Engineer: The target is profilin from Parachela: MSWQDYVNNNLLGTGTCTGAAIAGHDGNIWAEGGDIAGRVTQAELTKISNAFNDPSGFQADGVRIGGDRYIYLTSDGTVMRIKKGAGGAIIVKTGQAIILATYNDTIQPGQCSVVVEKLGDYLKSVGY

The starting nanobody, numbered sequentially like the target, is: EVQLVESGGGLVQAGGSLRLSCVASGITIKDDILAWYRQPPGNERDWVATIADKYLNYADSVKGRFTVSRDNAKNTLYLQMNSLEPEDTATYYCWDFLTNIWGQGTLVTVSS

Folding the sequences together gives this model.
């Protein structure tokens, strides 16, 4: 499985995500697809990765993905949840990776979250 | 060895119903993410439905007509297809999230 296969099949292909990216903790994009492909940046993903340790900047200023502002809701050290209107994003941080998935108003946050978290758990189990 | 085996396809008149089955072996489906796809003749494979934990997701074209479910005791995924239309004609595949394995497919033909 390539990183692009994970984005295409395990995220976008499940019908629970409209955009997706997988990146290192340094924000370097390993794969991307859907409505954020070509738009999400290394700088944005680096901020997201660091915010798992200290989300205070996101609480104050929101979270940028592809230049779009999301409202920070919660994080528990491994899963971060953010909203834009009736849509939003779920981010999972693993040992080596950040998994980002966006969803629109036709998808409940829990639907997206279950998929992203399952991929995250798998990547952790195989050393990522 | 992980295997997925679909069954239940056949010829049905428009407005009819079919239930597809996908029997899994080599994996336990209880905590897995599973999906149905379909490939219409001469076309690309399209996503149909996903079951993930308690959540069910459907393509717009099948919402209200199709229901995905699973029986953990039988390790089997189901697709109940009601109010079938000719455009539902396709080979239907089940797919396993963790292993990225597909079944062999089962053909559904809906006549007008």
């Amino acid at each position: 499985m390539s990183w692009q296969d994970y984005v295409n099949n395990n995220l976008l292909g499940t019908g629970t995500c409209t955009g997706a990216a997988i990146a290192g903790h340094d924000g370097n994009i390993w794969a991307e697809g859907g409505d954020i492909a070509g738009r999400v940046t290394q700088a944005e993903l680096t901020k997201i990765s660091n915010a798992f340790n200290d989300p205070s900047g996101f609480q104050a200023d929101g979270v940028r993905i592809g230049g779009d502002r999301y409202i920070y809701l919660t994080s528990d050290g491994t899963v971060m949840r953010i909203k834009k209107g009736a849509g939003g994003a779920i981010i999972v941080k693993t040992g080596q990776a950040i998994i980002l998935a966006t969803y629109n108003d036709t998808i409940q946050p829990g639907q997206c979250s279950v998929v992203v978290e399952k991929l995250g758990d798998y990547l952790k189990s195989v050393g990522y | 060895e992980v295997q997925l085996v679909e069954s239940g396809g056949g010829l049905v008149q428009a407005g009819g119903s079919l239930r597809l089955s996908c029997v899994a072996s080599g994996i336990t489906i209880k905590d897995d993410i599973l999906a149905w796809y379909r490939q219409p003749p001469g076309n690309e494979r399209d996503w149909v439905a996903t079951i993930a934990d308690k959540y069910l997701n459907y393509a717009d074209s099948v919402k209200g007509r199709f229901t995905v479910s699973r029986d953990n005791a039988k390790n089997t995924l189901y697709l109940q297809m009601n109010s079938l239309e000719p455009e539902d004609t396709a080979t239907y595949y089940c797919w396993d999230f963790l292993t990225n394995i597909w079944g062999q497919g089962t053909l559904v033909t809906v006549s007008s």

Analyst: All structures and outcomes here are computed predictions, with no assay behind them.

Engineer: The first candidate is L56→A/N57→A/F97→I. In CDR2, L56 grazes target Q111 and N57 hydrogen-bonds to it. In CDR3, F97 contacts target N10, T14, V115, K118 and L119. Is this a gain or a loss for predicted binding?

Analyst: Seemingly a gain, making it the current lead. A56 now hydrogen-bonds to target Q111 through the backbone, while A57 only brushes it. I97 keeps just target N10 and T14, and binder D53 gains a salt bridge to target K118. Smaller side chains may let the loops settle differently, though no mutation can be credited alone.

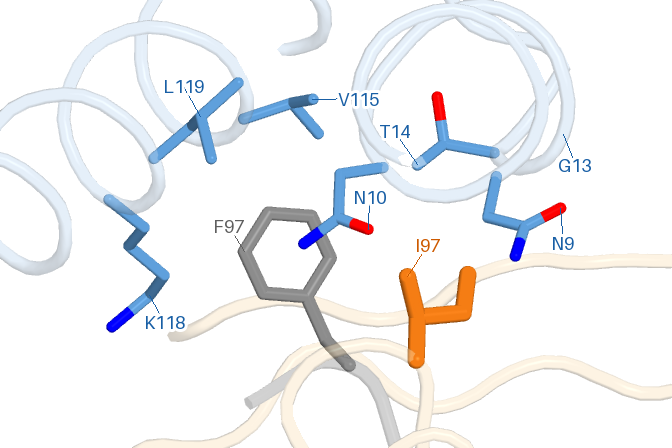
F97→I beside target N10, T14 and K118, with the old side chain gray, the new one orange and target residues blue. In every panel, a dashed line is a polar contact in that particular model; some don't hold up in repeat predictions, and the text doesn't count them.

Engineer: In CDR2, A52 rests against target V114 and K118, Y55 against target G110, Q111 and V114, and A57 skims target T16 and Q111. What happens to predicted affinity with A52→I/Y55→I/A57→N?

Analyst: It falls sharply, with no reliable pose. Isoleucine may crowd position 52 while covering less of the target helix than the ring at 55.

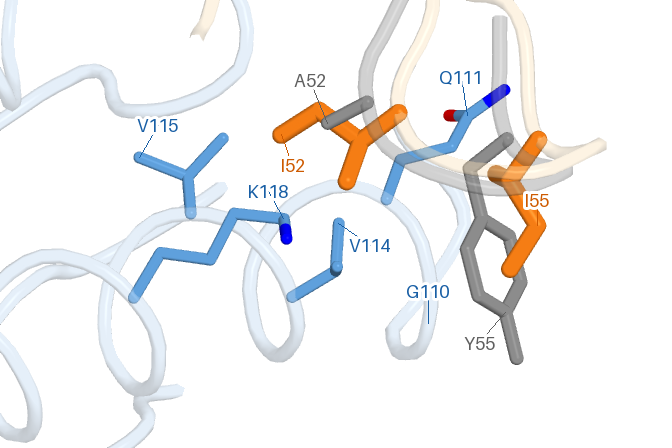
A52→I/Y55→I overlaid on the lead's pose near target Q111, V114 and K118.

Engineer: CDR1's I33 touches target V115 and K118, and I97 touches target N10 and T14. True or false: I33→W/Y55→L/I97→N would boost predicted affinity.

Analyst: False; it drops steeply, and the binder's placement is uncertain. Tryptophan may be too bulky, and the other mutations give up a ring and a nonpolar contact.

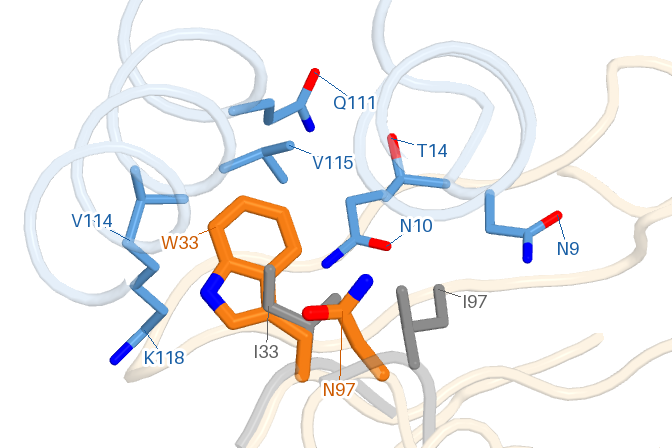
I33→W/I97→N overlaid on the lead's pose near target N10, T14, V115 and K118.

Engineer: CDR1's D31 makes a backbone hydrogen bond with target K118, and CDR3's N100 touches target M1. Does D31→N/I33→D/N100→Y bind less or more avidly in the model?

Analyst: Far less avidly, with no convincing complex. One possible cost is placing aspartate's charge against nonpolar target V115.

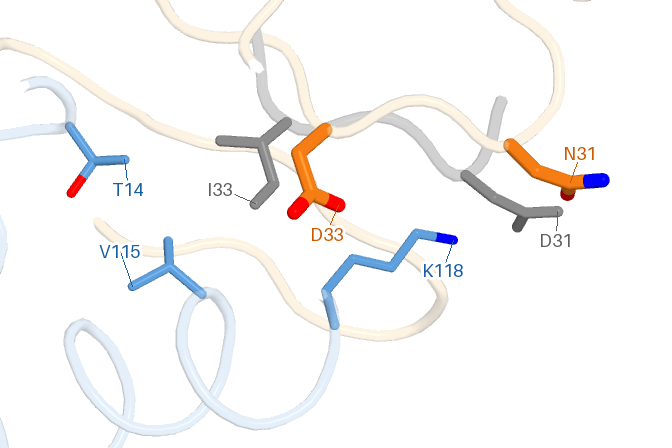
D31→N/I33→D near target T14, V115 and K118.

Engineer: CDR2's T50 lies against target T14 and hydrogen-bonds to its backbone. Is I33→D/T50→N/N100→F a weaker or stronger predicted partner?

Analyst: Much weaker, it appears, and its docking is unresolved. Aspartate at 33 recurs, but asparagine could also misplace the hydrogen bond from 50.

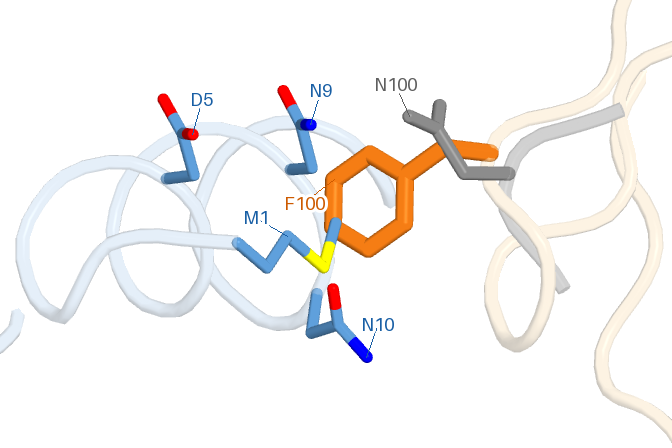
N100→F overlaid on the lead's pose near target M1, D5, N9 and N10.

Engineer: CDR3's W95 lies on target N9 and G13, near I97. Which way does A57→T/W95→D/I97→Q shift predicted affinity?

Analyst: Far downward, leaving no trustworthy pose. Glycine exposes a flat patch that suits tryptophan, and two polar replacements probably cover this helix poorly.

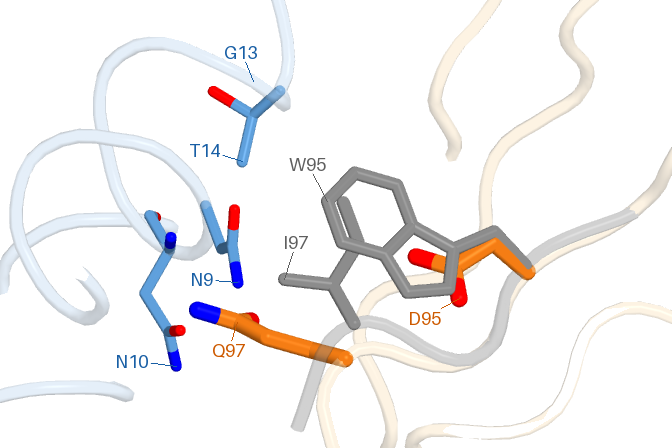
W95→D/I97→Q overlaid on the lead's pose near target N9, N10, G13 and T14.

Engineer: T50→V/I97→L/N100→H changes two residues touching target T14 and one touching target M1. A predicted gain or loss?

Analyst: Seemingly a heavy loss, without a settled binding mode. Valine resembles threonine in shape but lacks its hydroxyl, which may matter here.

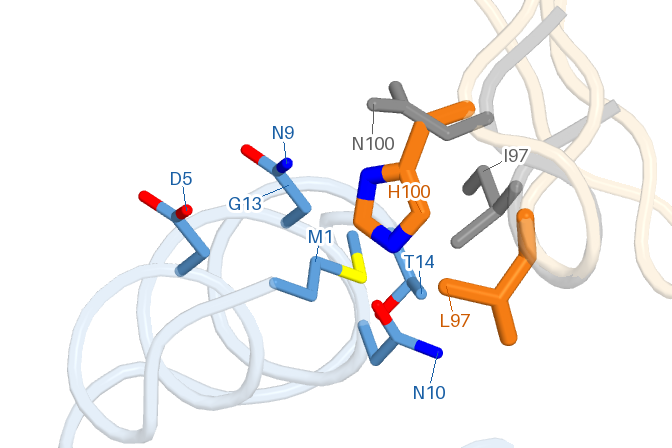
I97→L/N100→H overlaid on the lead's pose near target M1, N10 and T14.

Engineer: CDR1's D32 has no lasting target contact, unlike Y55 and I97. What does D32→R/Y55→G/I97→F do to predicted affinity?

Analyst: It plunges, and no dependable pose emerges. The starting design accommodates F97, so suspicion falls more on the charge reversal or on stripping the ring from 55.

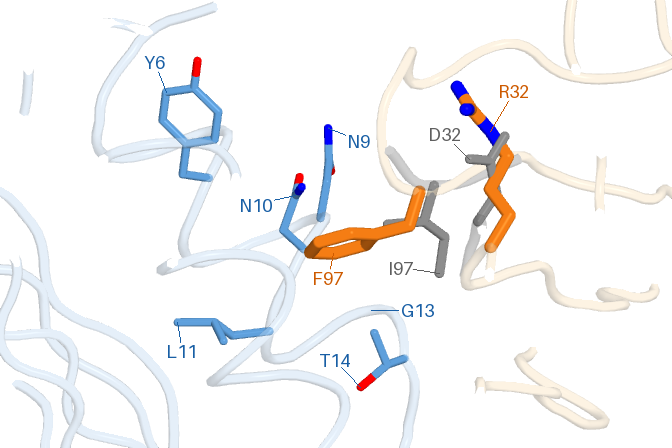
D32→R/I97→F overlaid on the lead's pose near target N9, N10 and T14.

Engineer: True or false: D31→Y/Y55→P, replacing residues that touch target K118 and V114 respectively, would raise predicted affinity.

Analyst: False; it goes far down, and the complex is poorly defined. Proline removes the aromatic surface and may distort CDR2, though Y31 could contribute.

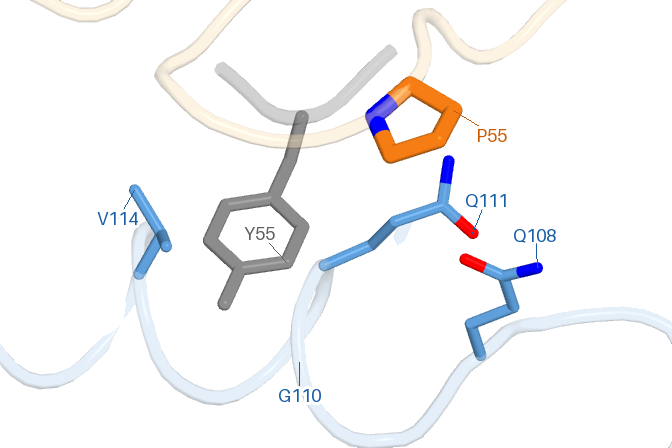
Y55→P near target Q108, G110, Q111 and V114.

Engineer: CDR2's D53 touches target V114 and pairs with target K118. Is D53→Q/I97→D predicted to bind less or more avidly?

Analyst: Much less avidly, with no clear placement. Glutamine cannot form the salt bridge, and aspartate puts a charge where isoleucine covered target T14. Either could be responsible.

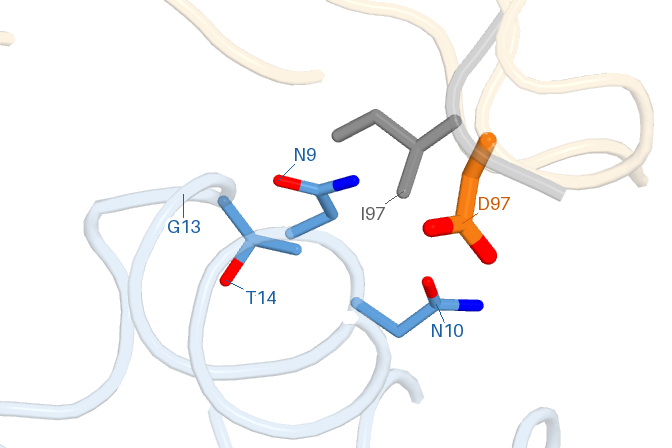
I97→D overlaid on the lead's pose near target N9, N10, G13 and T14.

Engineer: CDR2's K54 has no steady contact, while Y55 covers target G110, Q111 and V114. Is K54→D/Y55→F a weaker or stronger predicted partner?

Analyst: Stronger, it appears, and it becomes the current lead. F55 keeps all three contacts, suggesting the hydroxyl is dispensable. D54 makes no steady contact, and N100 slips from target M1, so the contacts don't explain the gain.

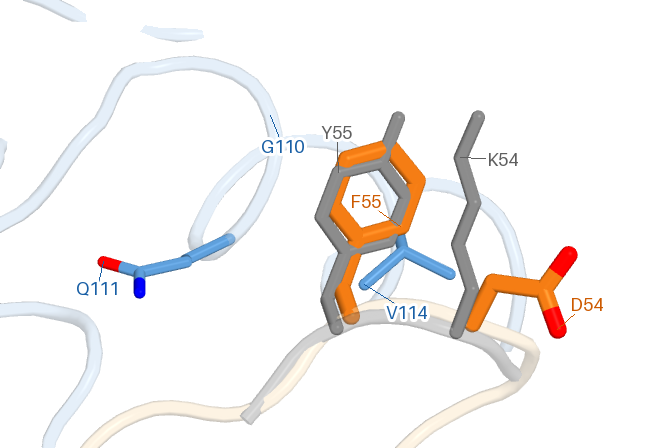
K54→D/Y55→F near target G110, Q111 and V114.

Engineer: CDR1's K30 makes no steady contact, D31 has its backbone bond with target K118, and CDR3's L98 only grazes target N10. Which way does K30→S/D31→Q/L98→W move predicted affinity?

Analyst: Upward, so all three carry forward. W98 reaches target K118, L119 and Y122, where a broad ring suits lysine's stalk and its nonpolar neighbors. S30 stays clear and Q31 merely brushes target K118. F55 adds target T16 and V115, while I33, A52 and D53 lose contacts with the target's valines. Tryptophan is a plausible cause, but it is not tested alone.

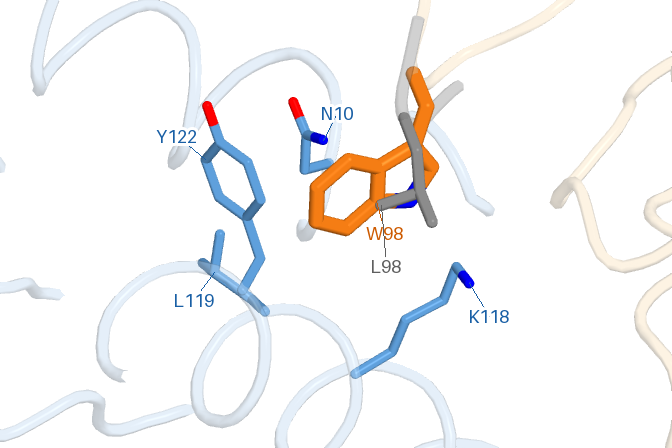
L98→W beside target N10, K118, L119 and Y122.

Engineer: T50 still touches and hydrogen-bonds to target T14. Is T50→A alone a predicted gain or loss?

Analyst: Seemingly a large loss, with no credible pose. This isolates T50, which probably supplies both a well-placed hydroxyl and a snug fit, a combination that valine and asparagine also lack.

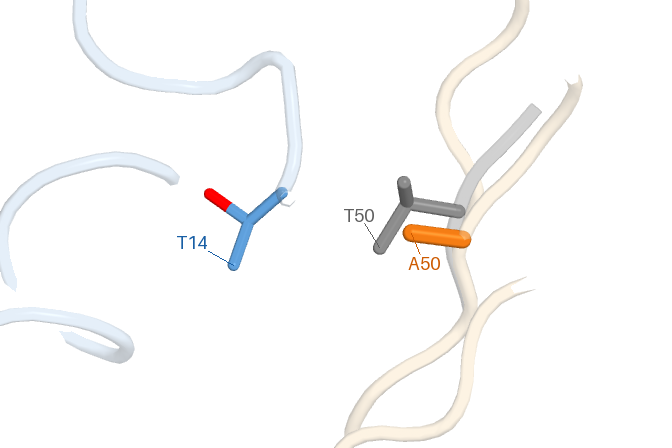
T50→A beside target T14.

Engineer: W98 covers target K118, L119 and Y122, and N100 just reaches target M1 and N9. What happens to predicted affinity with W98→L/N100→Q?

Analyst: It falls steeply, and the pose becomes doubtful. Leucine probably cannot span that patch, although earlier leads tolerate it, so Q100 or the altered CDR1 may matter too.

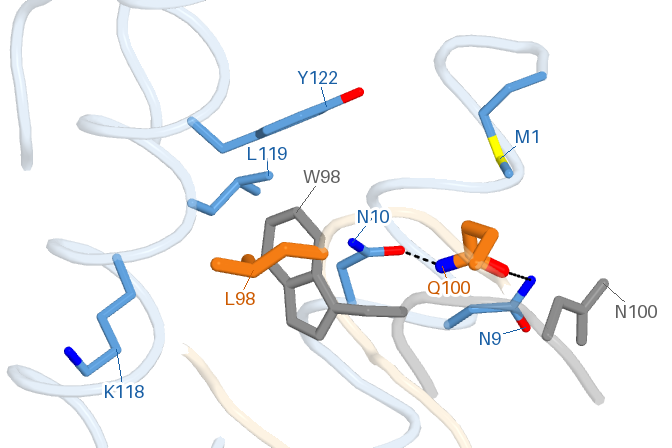
W98→L/N100→Q near target M1, N9, K118, L119 and Y122.

Engineer: D54 now grazes target V114, and A57 skims target T16 and Q111. True or false: D54→S/A57→S/W98→F would boost predicted affinity.

Analyst: False; it drops greatly, with no firm docking. Phenylalanine's smaller ring may not substitute for tryptophan, but the serines prevent a clean comparison.

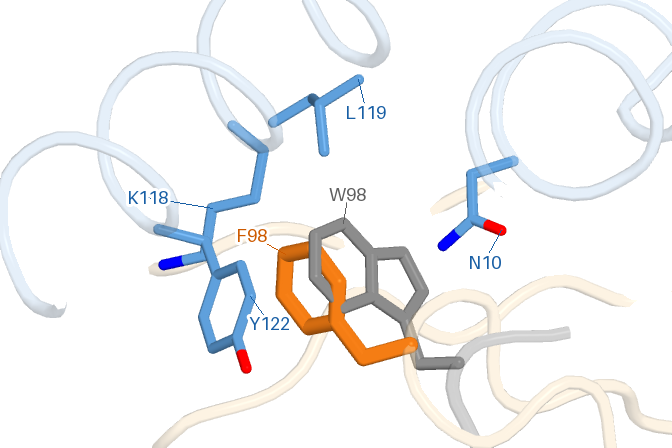
W98→F beside target N10, K118, L119 and Y122.

Engineer: T50→V/I97→L again changes two residues on target T14, this time keeping N100. Less or more avid in the model?

Analyst: Far less avid, again without a reliable pose. The pair is thus disfavored without H100. Losing the hydroxyl fits the alanine result, leaving leucine's share unknown.

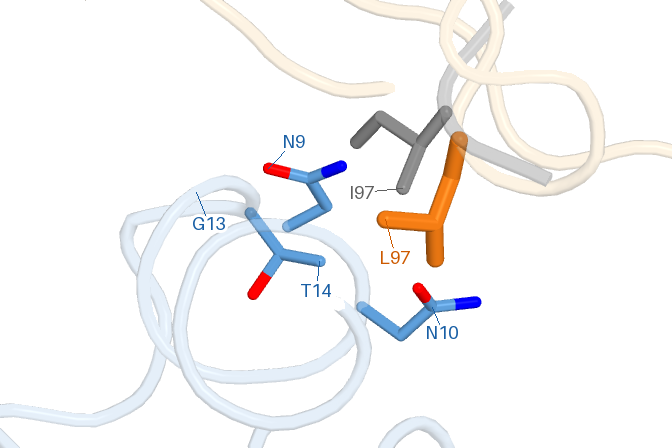
I97→L overlaid on the lead's pose near target N9, N10, G13 and T14.

Engineer: D53 no longer has a steady target contact. Is D53→E a weaker or stronger predicted partner?

Analyst: Stronger, it appears, and it becomes the current lead. E53 keeps the negative charge with a longer reach but makes no steady contact either, so the contacts offer no explanation.

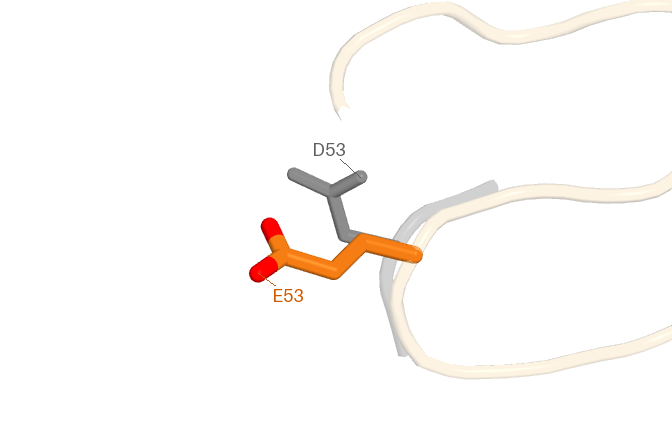
D53→E, with no target residue close enough to be drawn.

Engineer: Which design is best overall?

Analyst: That one, predicted to bind far better than the start, with a confident interface. It carries K30→S/D31→Q/D53→E/K54→D/Y55→F/L56→A/N57→A/F97→I/L98→W.

Its sequence is: EVQLVESGGGLVQAGGSLRLSCVASGITISQDILAWYRQPPGNERDWVATIAEDFAAYADSVKGRFTVSRDNAKNTLYLQMNSLEPEDTATYYCWDIWTNIWGQGTLVTVSS

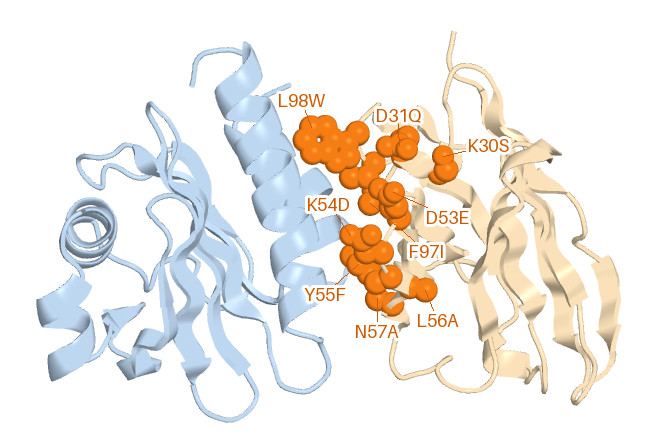
The final complex, with the target pale blue, the binder pale orange and side chains differing from the start as orange spheres.

Engineer: What does this target want from a binder?

Analyst: The predictions favor hydrogen bonds to its backbone: binder Y37 to target G13, W47 and T50 to target T14, and K63 to target T106. Of these, only T50 is varied, and threonine is preferred.

Along the target's helices, they favor nonpolar cover: binder W95 over target N9 and G13, I97 on target N10 and T14, and I33 on target K118. They also favor an aromatic ring at 55 against target T16, Q111 and V114, and tryptophan at 98 across target K118, L119 and Y122. Alanines suit 56 and 57, with A56's backbone bonding to target Q111, and glutamate is preferred to aspartate at 53.

They discourage replacing T50, removing the ring at 55, shrinking W98, or putting polar or charged side chains at 33, 95 or 97. Apart from T50, those warnings rest on combined mutations, so each is tentative.